The surface this binder covers is mostly helical, with small polar and nonpolar side chains set among charged ones and a few loop residues completing the patch. It belongs to a pyridine nucleotide-disulfide family oxidoreductase from Neisseriaceae.

The target sequence, possibly a single domain of the protein: MSFGQLSPKLFVAPQVGRAEIEAAAAQGIRTLICNRPEGEEPGQPSTEQLRQWADEAGIEHFIHQPVVAPQIQLNDAKTFAEAVAQSHSPVLAFCRTGTRSSILWALAEAAAGADPQQLLQTAAAAGIDLSTALPRLEAARP

The starting design, a 74-residue minibinder: QLYSEMSKEEKEAFEKEQYDKYGDPFPLYYEAYEYLKKKAKKNPKLAKRLKEFEKKYPNNFPAFLSFFKEVIKN

Co-folded model of the target and the binder:
């Protein structure tokens, strides 16, 4: 079981369950970031359930930073990037498909001056299609 | 009804429907369309391609995504 990788410390995935959280911990991940709002779909694990599975697996930090893609602001991306930067271990971020987590990453990188086309390519290599975020990535650049 | 002919409210409803059907890859569909229309104002070749695309593949997000990716490659 492998997760898409966006940077040396950052991995992304679709909605995770118990098995995926256990696999992440086994791979050295110690921080889990949920970018998915509570109750988006029937049968979606609650953040309480996710925290419990994370605790049982030895994940040290569970962060809930819910976002909806059209409402993401640059400050949300900054907060996300700071959480990743502060971790001393690899980080796994997820939402429904991994796309929102990847948008947060890409916006922070673009705001720091990264080339939007390169960000799309890095995301694609991780299995995430960020093509429709290109206008936002261009606008985020200094 | 072509996407380009929709009101703002109709576009938002269409985008929600696409998100529900295809997931996160489509939440910025409206913005991507507006981005292409803006570029087409300064690029007659792109304007023709966009017109032909809209005519041939109205409201078809998988086709739009392929088209958009081809256009932004440059």

The binder meets this surface mainly through helices 2 and 4. Each trial mutates the current lead, the best design so far, and is compared with it. All structures and outcomes here are computed predictions, untested by experiment.

Q: Binder Ile72, in helix 4, rests against target Ser131 and Leu134 and makes a backbone hydrogen bond to Gln117. What does I72V do?

A: Predicted affinity decreases, and the binder is no longer placed reliably. Valine is one carbon smaller, so it may fill this spot less well.

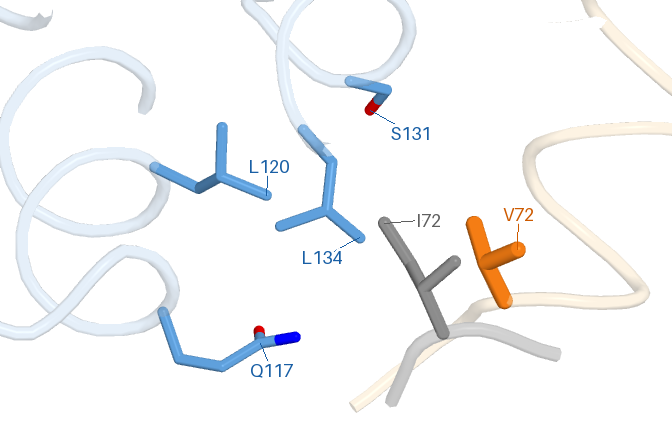
I72V near target Gln117, Ser131 and Leu134, with the old side chain gray, the new one orange and target residues blue. Here and below, any dashes link polar atoms that lie close in one sampled model; the text goes by what most predictions agree on, which may be fewer bonds.

Q: Binder Pro25 grazes target Thr99 and Thr132, while binder Phe68 leans on target Ser131. How does P25Y/F68E fare?

A: Predicted binding is much weaker, with no dependable arrangement of the complex. Trading an aromatic ring for a charge may spoil the packing, though the bulky tyrosine could also contribute.

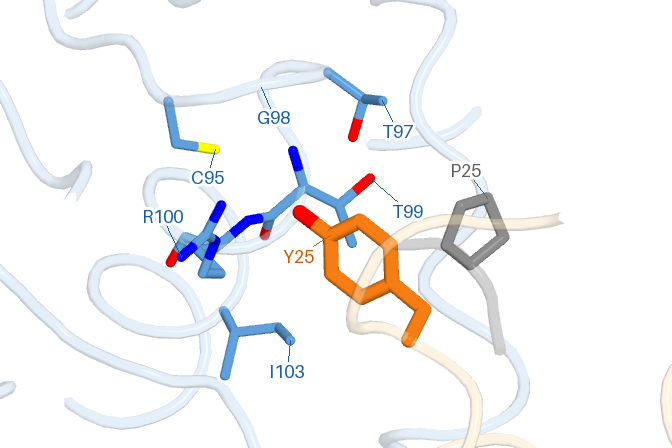
P25Y laid onto the earlier pose, near target Thr97, Thr99 and Arg100.

Q: What about P27I/F68E, which replaces the same phenylalanine along with binder Pro27, a contact for target Ala69 and Pro70?

A: This pair is expected to hurt badly, and the binder's position becomes uncertain. Suspicion falls on the shared F68E, but neither trial isolates it.

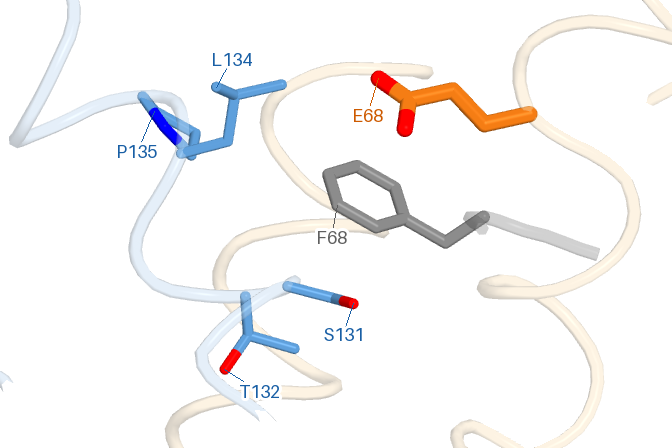
F68E overlaid on the earlier pose, beside target Ser131, Thr132, Leu134 and Pro135.

Q: Binder Phe61 only brushes target Thr132, and binder Phe68 sits on target Ser131. What if both turn polar in F61N/F68Q?

A: Predicted affinity drops sharply, and no convincing pose emerges. Losing both rings may cost nonpolar packing at the interface or within the binder.

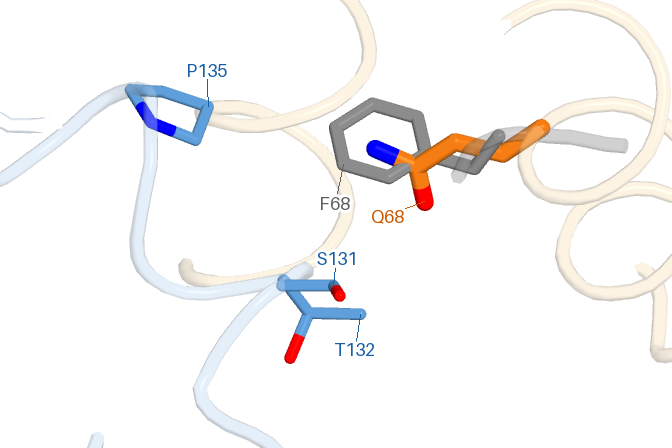
F68Q placed on the earlier pose, with target Ser131, Thr132 and Pro135.

Q: F68Y adds a hydroxyl to the binder ring lying against target Ser131. What follows?

A: Predicted binding is much stronger, and this becomes the current lead. Tyr68 hydrogen-bonds to the backbone of target Ser131 and packs against both Ser131 and Thr132, while binder Leu28 gains contact with target Ala69. Together, these changes may seat this particular design better.

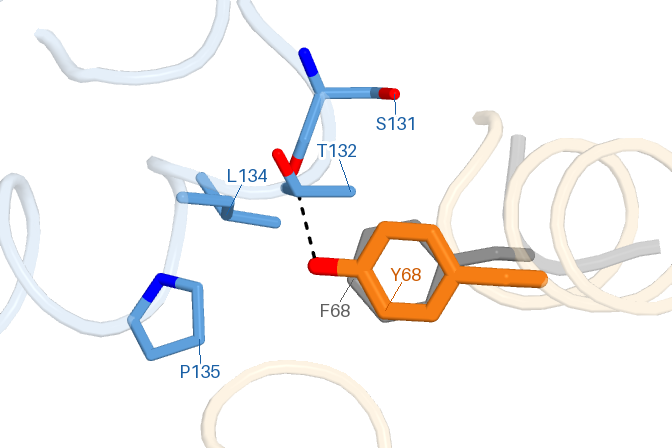
F68Y beside target Ser131, Thr132, Leu134 and Pro135.

Q: Binder Gly23, in a loop, skims target Arg96. Its neighbor Asp24 hydrogen-bonds to target Thr97, contacts Thr99 and forms a salt bridge with Arg100. What comes of G23I/D24Y?

A: The mutations are expected to hurt. Neither new residue keeps a steady hold on the target, and binder Tyr35 loses target Leu134. A likely cause is the missing carboxylate, which suits a site offering a hydroxyl and a positive charge, though replacing a flexible glycine may matter too.

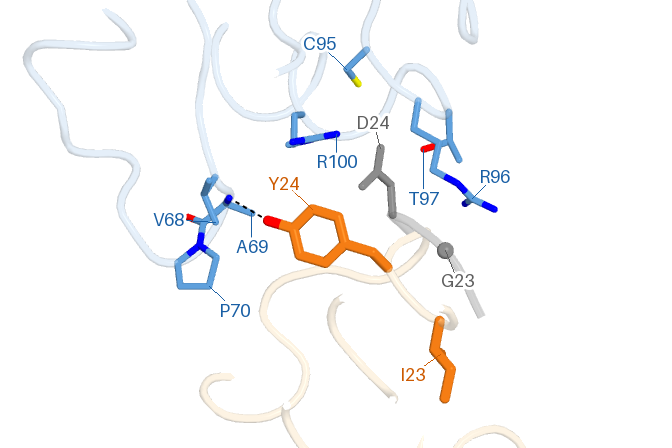
G23I/D24Y near target Ala69, Arg96, Thr97 and Arg100.

Q: Binder Pro25 lightly touches target Thr99, Asp129 and Thr132, and binder Tyr68 engages target Ser131 and Thr132. Where does P25R/Y68L leave things?

A: Predicted affinity decreases. Leu68 keeps the packing but lacks the hydrogen bond, and Arg25 merely brushes target Thr99. The cost could lie in losing the tyrosine, adding the arginine, or both.

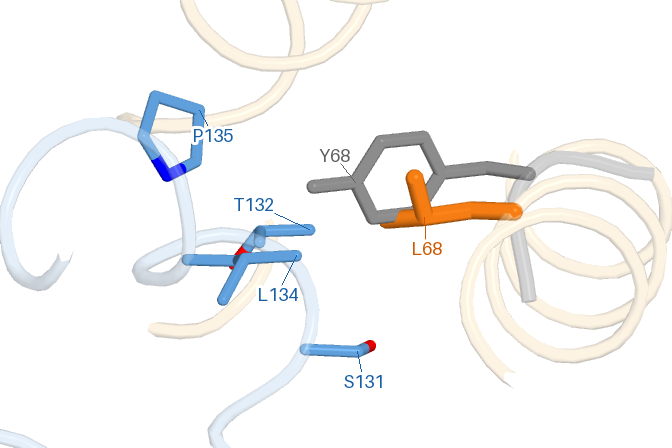
Y68L with target Ser131, Thr132, Leu134 and Pro135.

Q: P25S/P27L replaces two prolines in binder helix 2. Pro25 has those same faint contacts, and Pro27 now just reaches target Ala69 and Pro70. What is the effect?

A: The pair is expected to help, and both mutations join the current lead. Leu27 packs against target Ala69 and makes a backbone hydrogen bond to Thr132, while Ser25 has no lasting contact. Leucine may suit the nonpolar alanine, or removing prolines may ease the helix, but neither mutation can take sole credit.

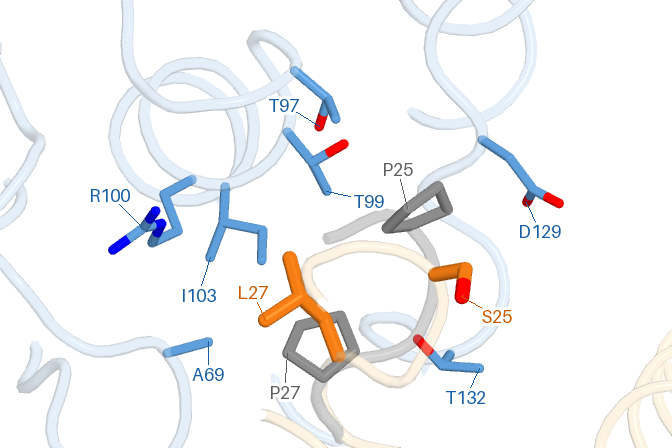
P25S/P27L among target Ala69, Thr99, Asp129 and Thr132.

Q: Binder Lys69 forms a salt bridge with target Asp129, and binder Ile72 lies against target Ser131 and Leu134. How does K69G/I72L turn out?

A: Predicted binding is far weaker, and the pose is unresolved. Glycine removes the charge and may loosen helix 4, while leucine changes the shape of a packing side chain.

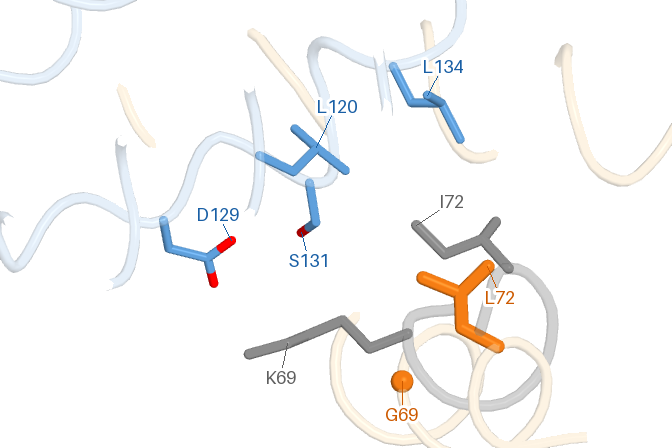
K69G/I72L laid onto the earlier pose, near target Asp129, Ser131 and Leu134.

Q: Neither binder Asp20, in helix 1, nor Tyr30, in helix 2, touches the target consistently. What does D20E/Y30P do?

A: Predicted affinity increases, so both mutations are carried forward. The new residues make no steady contact either, and the contacts do not explain the gain.

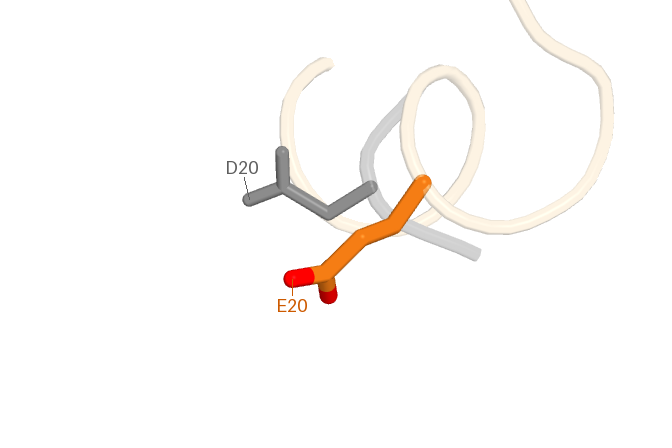
D20E with the old binder laid onto the new pose and no target residue near enough to draw.

Q: Binder Tyr19 grazes target Arg96, and binder Ala32 sits against target Thr132. What happens with Y19R/A32K?

A: A large decrease in predicted affinity follows, with no trustworthy placement. Lysine may be too long for the alanine's space, and the new arginine could be repelled by target Arg96.

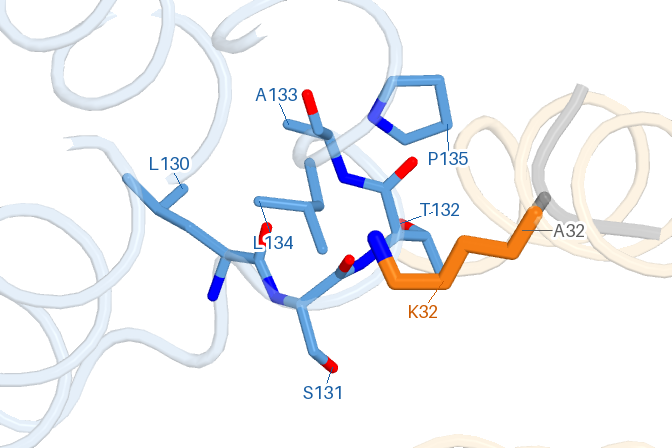
A32K overlaid on the earlier pose, along target Leu130 to Pro135.

Q: And A32R alone, at that same contact with target Thr132?

A: It is expected to hurt severely, and the binder finds no clear position. This isolates position 32, suggesting that the close approach of helix 2 leaves little room for a long, charged side chain.

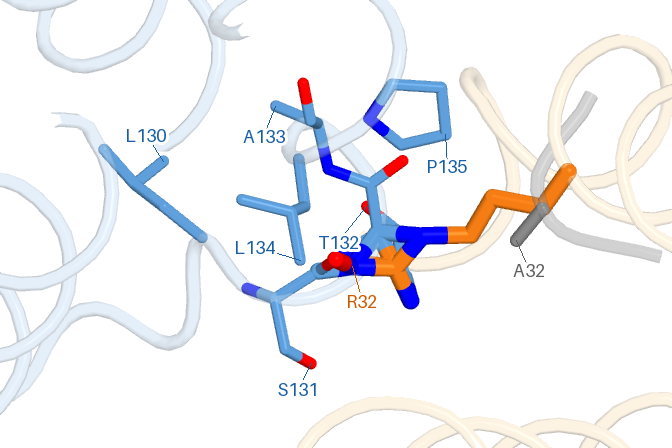
A32R beside target Ser131, Thr132 and Ala133.

Q: In the current lead, binder Ser25 makes glancing contact with target Thr132. What does S25M change?

A: Predicted binding stays about the same, so the mutation is not kept. Met25 packs against target Asp129 and makes a backbone hydrogen bond to Thr132. Binder Asp24 gives up target Thr97 while gaining packing on Ala69 and Arg100, and binder Leu27 shifts from target Ala69 to Pro70. The gains and losses plausibly cancel.

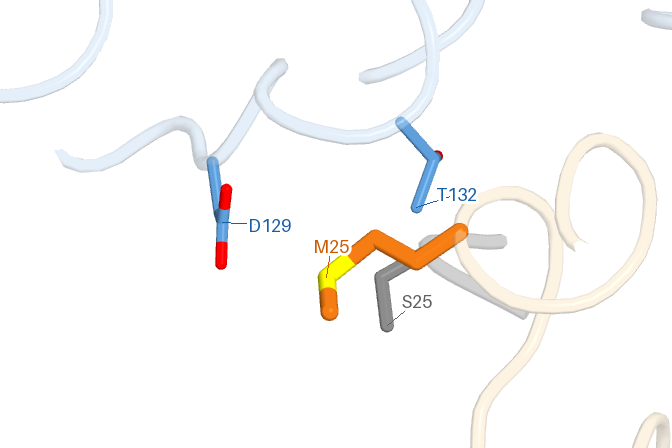
S25M with target Asp129 and Thr132.

Q: Binder Tyr68 packs against target Ser131 and Thr132 and hydrogen-bonds to the Ser131 backbone. What if Y68F restores the original residue?

A: Predicted affinity is essentially unchanged, and the current lead keeps tyrosine. Phe68 rests on target Ser131 and Pro135, while binder Tyr35 loses target Leu134. Given the large earlier gain from F68Y, the hydroxyl's value seems to depend on the rest of the binder, which has since changed.

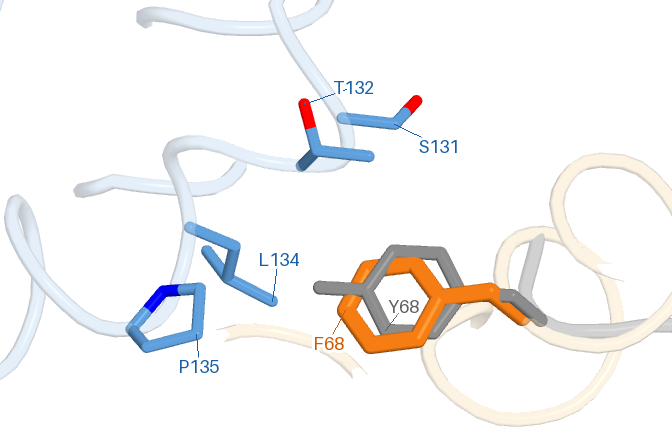
Y68F near target Ser131, Thr132, Leu134 and Pro135.

Q: Binder Tyr3, in a loop, has no regular target contact, and binder Ser25 skims target Thr132. How does Y3F/S25M compare?

A: The pair is expected to make little difference and is set aside. Phe3 stays out of the interface, and Met25 again reaches target Asp129 and Thr132. Binder Glu20 gains a backbone hydrogen bond to target Arg96, but binder Asp24 shifts off target Thr97 as before and binder Leu27 loses target Ala69, apparently another even trade.

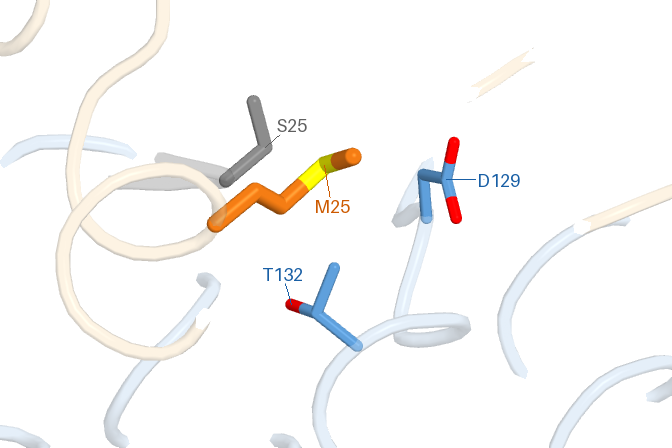
S25M in the double mutant, beside target Asp129 and Thr132.

Q: Binder Lys69 pairs with target Asp129 and lies against Ser131. What is the result of K69F?

A: Predicted binding weakens greatly, leaving no reliable pose. Phenylalanine offers bulk but no charge. Alongside the earlier trial containing K69G, this suggests that the salt bridge matters.

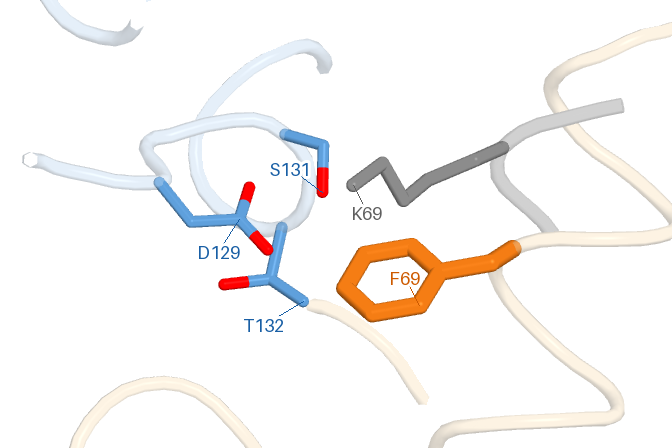
K69F near target Asp129, Ser131 and Thr132.

Q: Binder Tyr35 spans target Leu134, Pro135 and Glu138, hydrogen-bonding to the last, while binder Tyr68 covers target Ser131 and Thr132. What does Y35M/Y68D bring?

A: Predicted affinity falls steeply, and the complex cannot be modelled with confidence. Both rings and their hydroxyls are gone, and a small acid at 68 probably packs poorly, but the two effects cannot be separated.

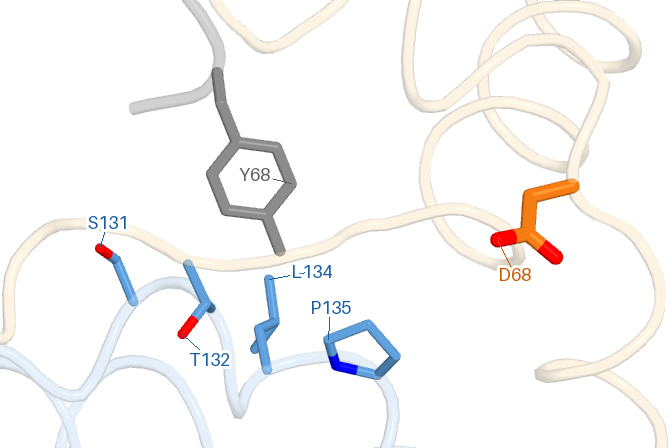
Y68D placed on the earlier pose, by target Ser131, Thr132, Leu134 and Pro135.

The best design overall carries D20E/P25S/P27L/Y30P/F68Y. Its predicted binding is much stronger than that of the starting design, and its interface is modelled with confidence.

Its sequence: QLYSEMSKEEKEAFEKEQYEKYGDSFLLYPEAYEYLKKKAKKNPKLAKRLKEFEKKYPNNFPAFLSFYKEVIKN

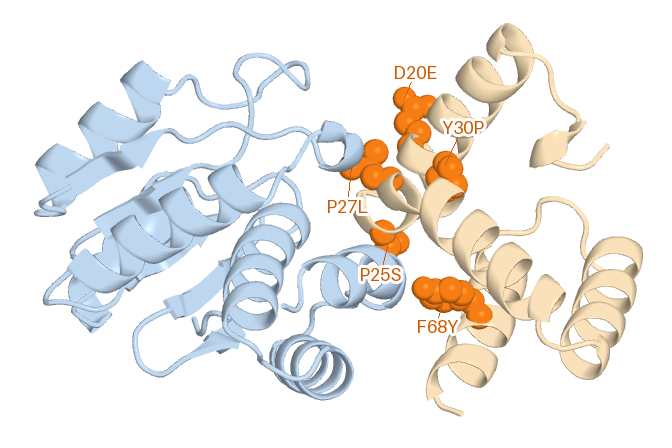
The whole final complex, with the target pale blue, the binder pale orange and side chains that differ from the start as orange spheres.

So what does this target want? On binder helix 2, the predictions favor keeping acids opposite the target's arginines: Asp24 for target Arg100 and Thr97, and Glu31 for target Arg136. Binder Leu27 and Leu28 cover target Ala69, with Leu28 extending to target Thr132, Ala133 and Arg136. The small binder Ala32 fits against target Thr132, and binder Tyr35 lies across target Leu134, Pro135 and Glu138. Positions 28 and 31 are never varied, so their case rests on contacts alone, while 24, 27 and 35 change only in pairs.

On helix 4, the predictions favor an aromatic ring at 68 over target Ser131, with tyrosine and phenylalanine about equal in the final design. They also favor lysine at 69 opposite target Asp129, and isoleucine at 72 against target Ser131 and Leu134. They argue against long, charged side chains at 32, removing the charge at 69 and shortening 72 to valine. On the less direct evidence of paired mutations, they also discourage giving up the acid at 24 or replacing the ring at 68 with an acid or amide.